Design review of an antibody Fv against ribosome-binding factor A

The binder covers an arginine-rich helix near the N-terminus of ribosome-binding factor A from Chloroflexota, along with two nearby loops that each carry an aspartate. All structures are computed, and every verdict on binding is a prediction from a modeled interface, not a measurement.

Target: MPSRRIERINHLLRQEIADLLTREVKDATLHSALISITDVETSSDLRSAKVYFSVYGDEEEIKAAEAHLKRASGFLHHNLKERLDLRHTPYLEFVVDRSLARGDRIMRLMRTIEEERGHQEP

Starting Fv: VH: QVQLQESGPGLVKPSETLSLTCTVSGYSISRLIDYNWIRQPFGKGLEWMGYIDDDGKTSFNPSLKNRVTISRDTSKNQFSLKLSSVTAADTAVYYCARQDLRTDMEYWGQGTTVTVSS VL: DIQMTQSPSSLSASVGDRVTITCRASQDIDNELNWYQQKPGKAPKLLIYYADSLHSGVPSRFSGSGSGTDYTFTISSLQPEDIATYFCQQYFKSPYTFGGGTKLEIK

HC and LC mark the binder's heavy and light chain residues, numbered sequentially along each chain; unprefixed residues are the target's. Each mutant is compared with the reference, the best design so far.

1. LC Tyr49 to Leu and LC Tyr50 to Leu replace a framework ring against Arg87 and a CDR-L2 ring that lies on Ser44 and Asp45, hydrogen-bonding to the latter's backbone. Engagement with the target likely intensifies, and this mutant becomes the reference. LC Leu49 still rests on Arg87, while LC Leu50 only grazes the target, so contacts alone do not explain the gain.

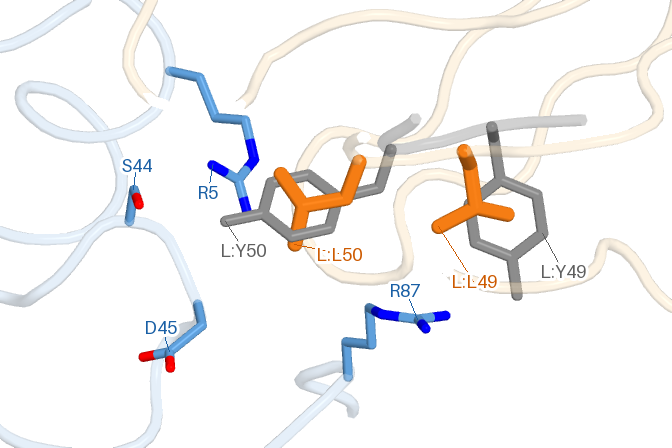
LC Tyr49 to Leu and LC Tyr50 to Leu near Arg5, Ser44, Asp45 and Arg87, with old side chains gray, new ones orange and target residues blue. The close-ups each come from a single predicted structure, whose polar contacts are dashed; the text follows the consensus of the predictions, so the two can differ.

2. HC Leu32 to Ile alters a contact with Arg8, Ile9 and Leu12, and LC Glu32 to Lys replaces a partner of Ser3 and Arg5. Predicted binding comes out far weaker than for the reference. The model cannot place this mutant reliably. A lysine where a salt bridge to Arg5 stood plausibly causes repulsion, though the isoleucine may contribute.

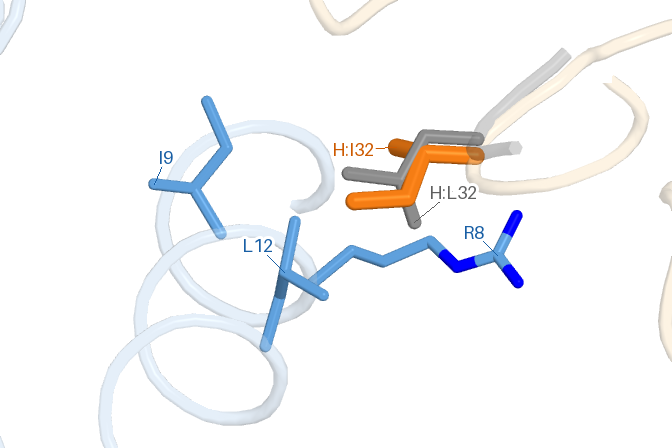
HC Leu32 to Ile beside Arg8, Ile9 and Leu12.

3. HC Leu101 to Ile changes a CDR-H3 residue that skims the helix, and LC Phe92 to Arg removes a ring from Ser3. The predicted consequence is strengthened binding, and both mutations carry forward. HC Ile101 settles against Arg5 and Ile9, while LC Arg92 meets Pro2 and hydrogen-bonds to the Met1 backbone. Either gain may offset the loss of salt bridges from HC Arg31 to Glu16 and HC Asp53 to Arg8.

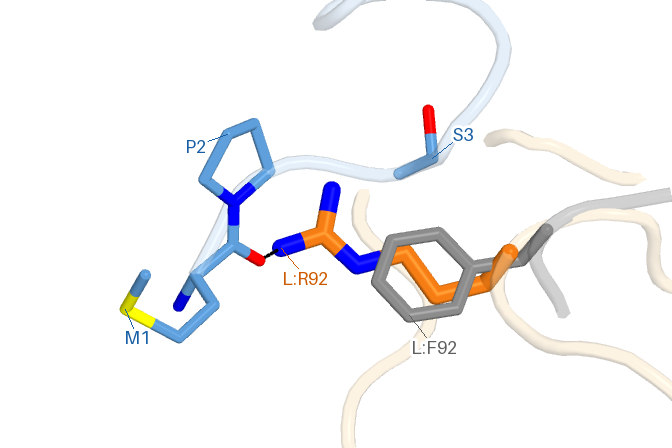
LC Phe92 to Arg with Met1, Pro2 and Ser3.

4. HC Arg102 to Val shortens a residue that touches Leu12 and Leu86 and pairs backbones with Arg87, while LC Tyr91 to Asp takes a ring off Arg5. The pair seems to diminish predicted affinity sharply. HC Val102 keeps only Leu86, and LC Asp91 forms a salt bridge with Arg5. The added charge pair apparently cannot replace the lost packing and backbone bond.

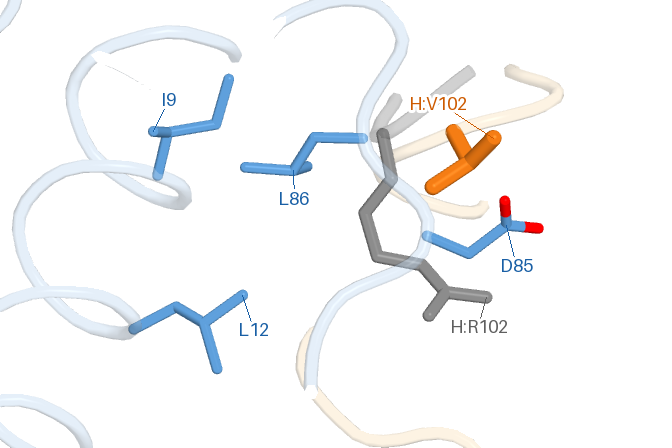
HC Arg102 to Val near Ile9, Leu12, Asp85 and Leu86.

5. HC Leu32 to Phe enlarges a contact with Arg8 and Leu12, and HC Asp53 to Gln neutralizes a salt-bridge partner of Arg4. Engagement likely fades. The phenylalanine touches the same residues, the glutamine offers Arg4 just a hydrogen bond, and HC Ile101 shifts from Arg5 and Ile9 to Arg8. Lost charge or displaced packing could be responsible.

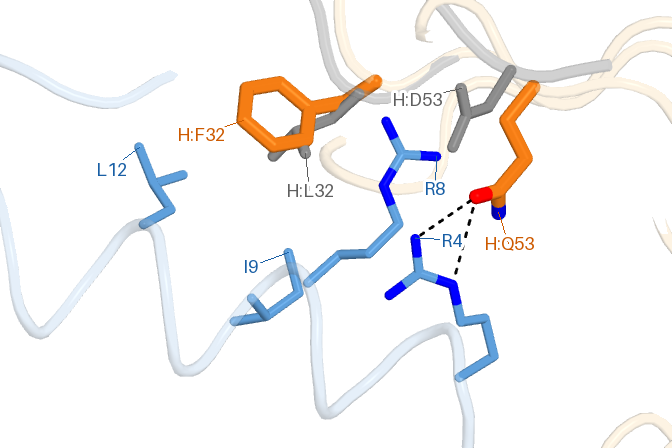
HC Leu32 to Phe and HC Asp53 to Gln with Arg4, Arg8, Ile9 and Leu12.

6. LC Leu49 to Tyr restores the original residue against Arg87, and LC Arg92 to Tyr changes the partner of Met1 and Pro2. Modeled binding comes out weaker than for the reference. LC Tyr49 adds a hydrogen bond to Arg87, and LC Tyr92 keeps the Met1 bond but trades Pro2 for Ser3. LC Asp30 and LC Glu32 both release Ser44, which may be the cost.

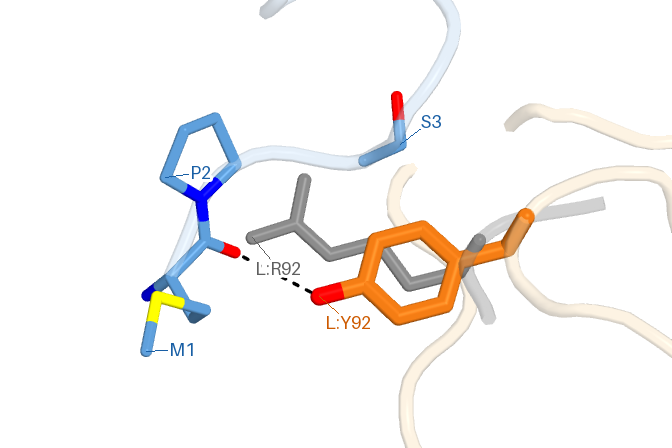
LC Arg92 to Tyr with Met1, Pro2 and Ser3.

7. HC Asp54 to Trp replaces a salt-bridge partner of Arg8, and LC Tyr96 to Arg changes a residue that brushes Arg4. The expected consequence is weakened binding. Neither newcomer holds a lasting contact, and HC Asp53 slips off Arg8. Removing an acid and adding a base probably suits this positive helix poorly.

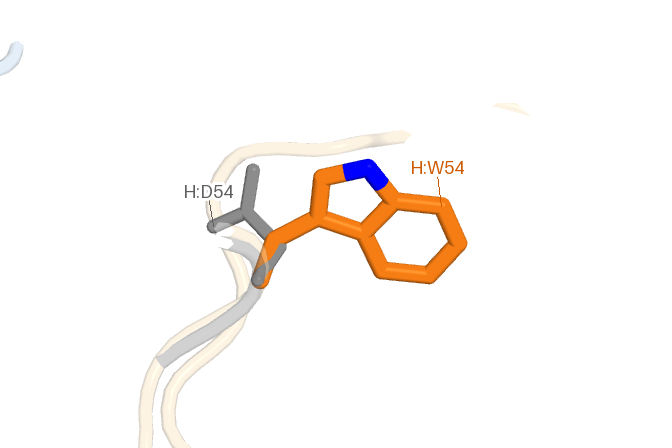
HC Asp54 to Trp, with the old binder laid onto the new pose and no target residue near enough to draw.

8. HC Tyr51 to Leu removes a hydrogen bond to Arg4, and HC Asp104 to Tyr replaces an acid that pairs with Arg5 and touches Arg87. The mutations seem to leave predicted affinity intact, and the reference stands. HC Leu51 hardly reaches Arg4, but HC Tyr104 lies against both Arg5 and Arg87. Ring packing on arginines may compensate for the missing polar bonds.

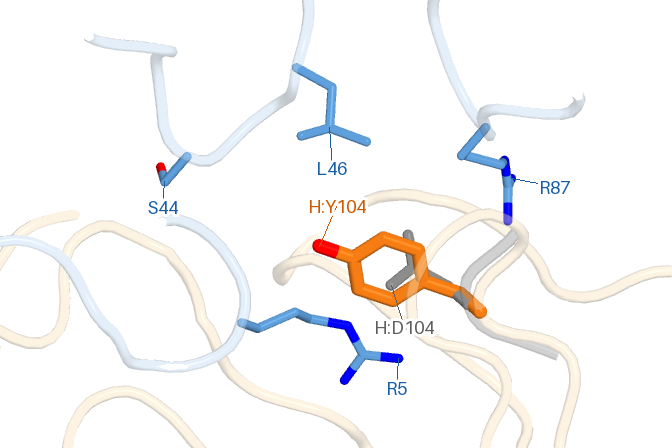
HC Asp104 to Tyr among Arg5, Ser44, Leu46 and Arg87.

9. LC Leu50 to Ile changes a residue loosely beside the Asp45 loop, and LC Lys93 to Arg changes one with no stable contact. Engagement likely intensifies, making this mutant the reference. LC Ile50 rests on Asp45, and LC Arg93 hydrogen-bonds to the backbones of Met1 and Pro2. Isoleucine's branching may fit the loop better, while arginine's multiple donors suit exposed carbonyls.

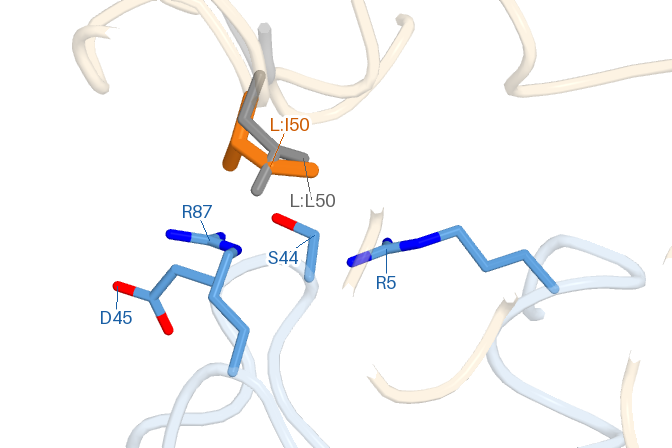
LC Leu50 to Ile near Arg5, Ser44, Asp45 and Arg87.

10. HC Thr103 to Tyr enlarges a contact with Asp85, and LC Glu32 to Asp shortens the acid that meets Ser3, Arg5 and Ser44. Computed binding comes out much weaker than for the reference. HC Tyr103 gains a hydrogen bond to Asp85, but LC Asp32 merely grazes Ser3, and CDR-H3 loses Ile9 and Leu12. The shorter acid may lack reach, or the ring may displace CDR-H3.

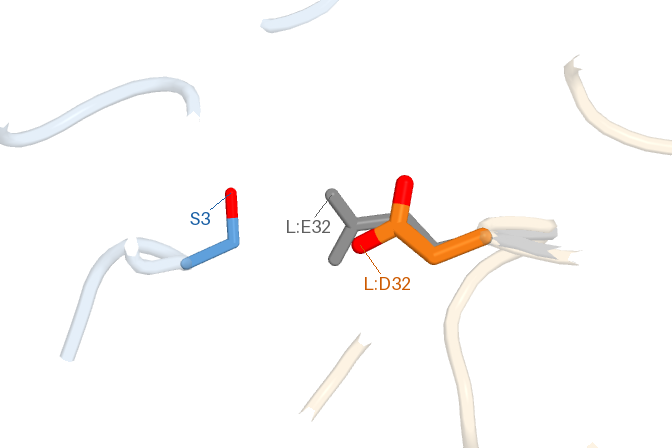
LC Glu32 to Asp beside Ser3, with the old binder laid onto the new pose.

11. LC Ile50 to Gln makes the Asp45 contact polar, and LC Arg93 to Leu replaces the donor to Met1 and Pro2. The predicted consequence is weakened binding. LC Gln50 keeps Asp45 and adds a hydrogen bond to Ser44, but LC Leu93 finds no steady partner and HC Arg102 leaves Leu12. The lost bonds to the N-terminus are a plausible cause.

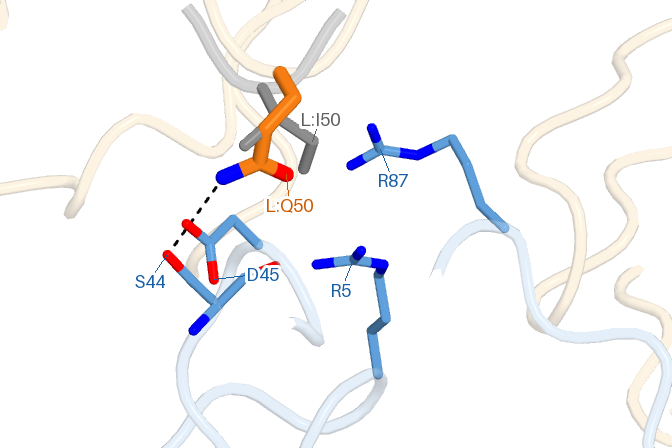
LC Ile50 to Gln near Arg5, Ser44, Asp45 and Arg87.

12. LC Glu32 to Asp again trims the partner of Ser3, Arg5 and Ser44, now with LC Arg92 to Asp at the Met1 and Pro2 contact. The pair seems to diminish modeled affinity greatly. LC Asp32 keeps Ser3 and Arg5 here, so failure to reach Arg5 cannot explain both aspartate mutants, though both lose Ser44. LC Asp92 moves to Ser3 and the Arg4 backbone, and LC Arg93 releases Met1, suggesting a loosened hold on the N-terminus.

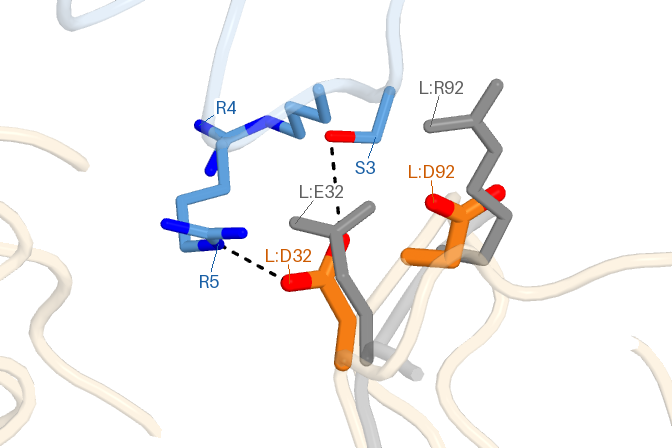
LC Glu32 to Asp and LC Arg92 to Asp with Ser3, Arg4 and Arg5, the old binder laid onto the new pose.

13. LC Ile50 to Tyr returns the original ring to the Asp45 contact, and LC Tyr96 to Gly strips a side chain that skims Arg4. Engagement likely fades markedly. LC Tyr50 packs and hydrogen-bonds with both Ser44 and Asp45, while LC Gly96 makes no stable contact. These contacts do not account for the drop; the missing ring may have supported the binder's own loops.

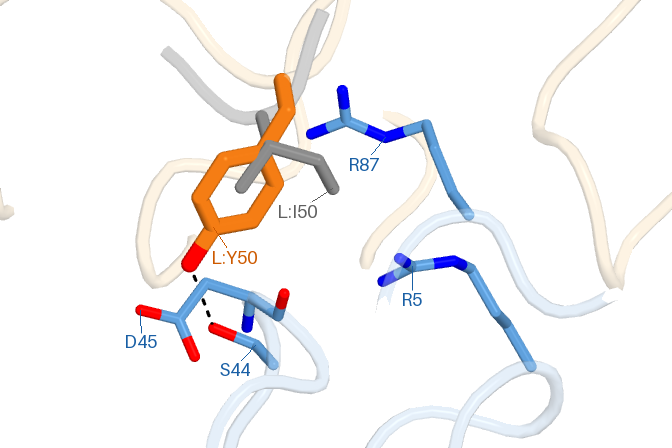
LC Ile50 to Tyr near Arg5, Ser44, Asp45 and Arg87.

14. HC Tyr51 to Pro removes the hydrogen bond to Arg4, and HC Thr103 to Ser trims the contact with Asp85. Predicted binding comes out about equal to the reference, which is retained. HC Pro51 has no steady contact and HC Ser103 only brushes its neighbors, suggesting that neither original contact is essential.

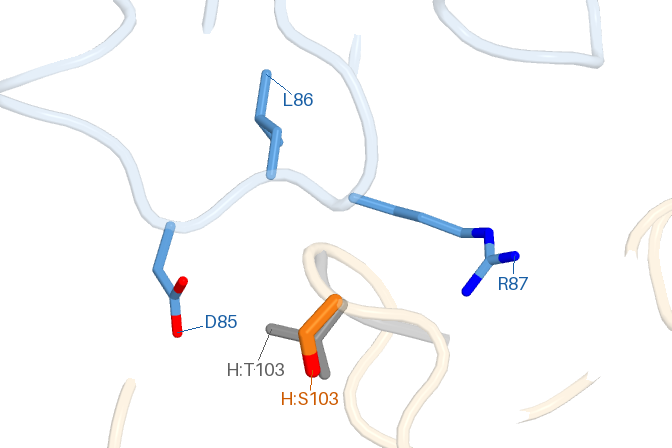
HC Thr103 to Ser near Asp85, Leu86 and Arg87.

The best design is mutant 9, with a confidently modeled interface and far stronger predicted binding than the start. It carries HC Ile101 and LC Leu49, Ile50, Arg92 and Arg93.

Final Fv: VH: QVQLQESGPGLVKPSETLSLTCTVSGYSISRLIDYNWIRQPFGKGLEWMGYIDDDGKTSFNPSLKNRVTISRDTSKNQFSLKLSSVTAADTAVYYCARQDIRTDMEYWGQGTTVTVSS VL: DIQMTQSPSSLSASVGDRVTITCRASQDIDNELNWYQQKPGKAPKLLILIADSLHSGVPSRFSGSGSGTDYTFTISSLQPEDIATYFCQQYRRSPYTFGGGTKLEIK

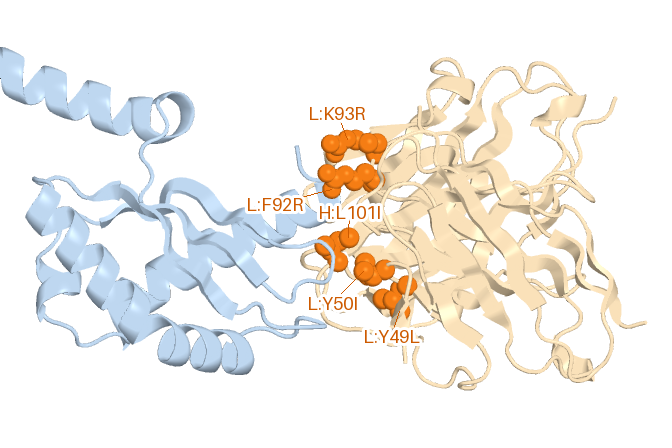
The final complex, target pale blue and binder pale orange, with side chains that differ from the start as orange spheres.

Because mutations come in pairs, preferences at single positions remain inferences. The predictions favor acids facing the helix arginines: HC Asp34 and Asp54 at Arg8, HC Asp53 at Arg4, and full-length LC Glu32 at Arg5. They favor packing from HC Leu32, HC Ile101 and the long HC Arg102 over Ile9, Leu12 and Leu86, with LC Tyr91 against Arg5. Aliphatic side chains at LC 49 and 50 suit Arg87 and Asp45, and arginines at LC 92 and 93 suit the N-terminal backbone. HC 51 appears tolerant, and HC 104 may accept an acid or a ring. The predictions discourage shortening or reversing the acid at LC 32, removing the CDR-H2 acids, enlarging HC 103, and replacing LC Tyr96 despite its slight contact. An extra hydrogen bond or salt bridge is a poor guide when neighboring contacts are lost.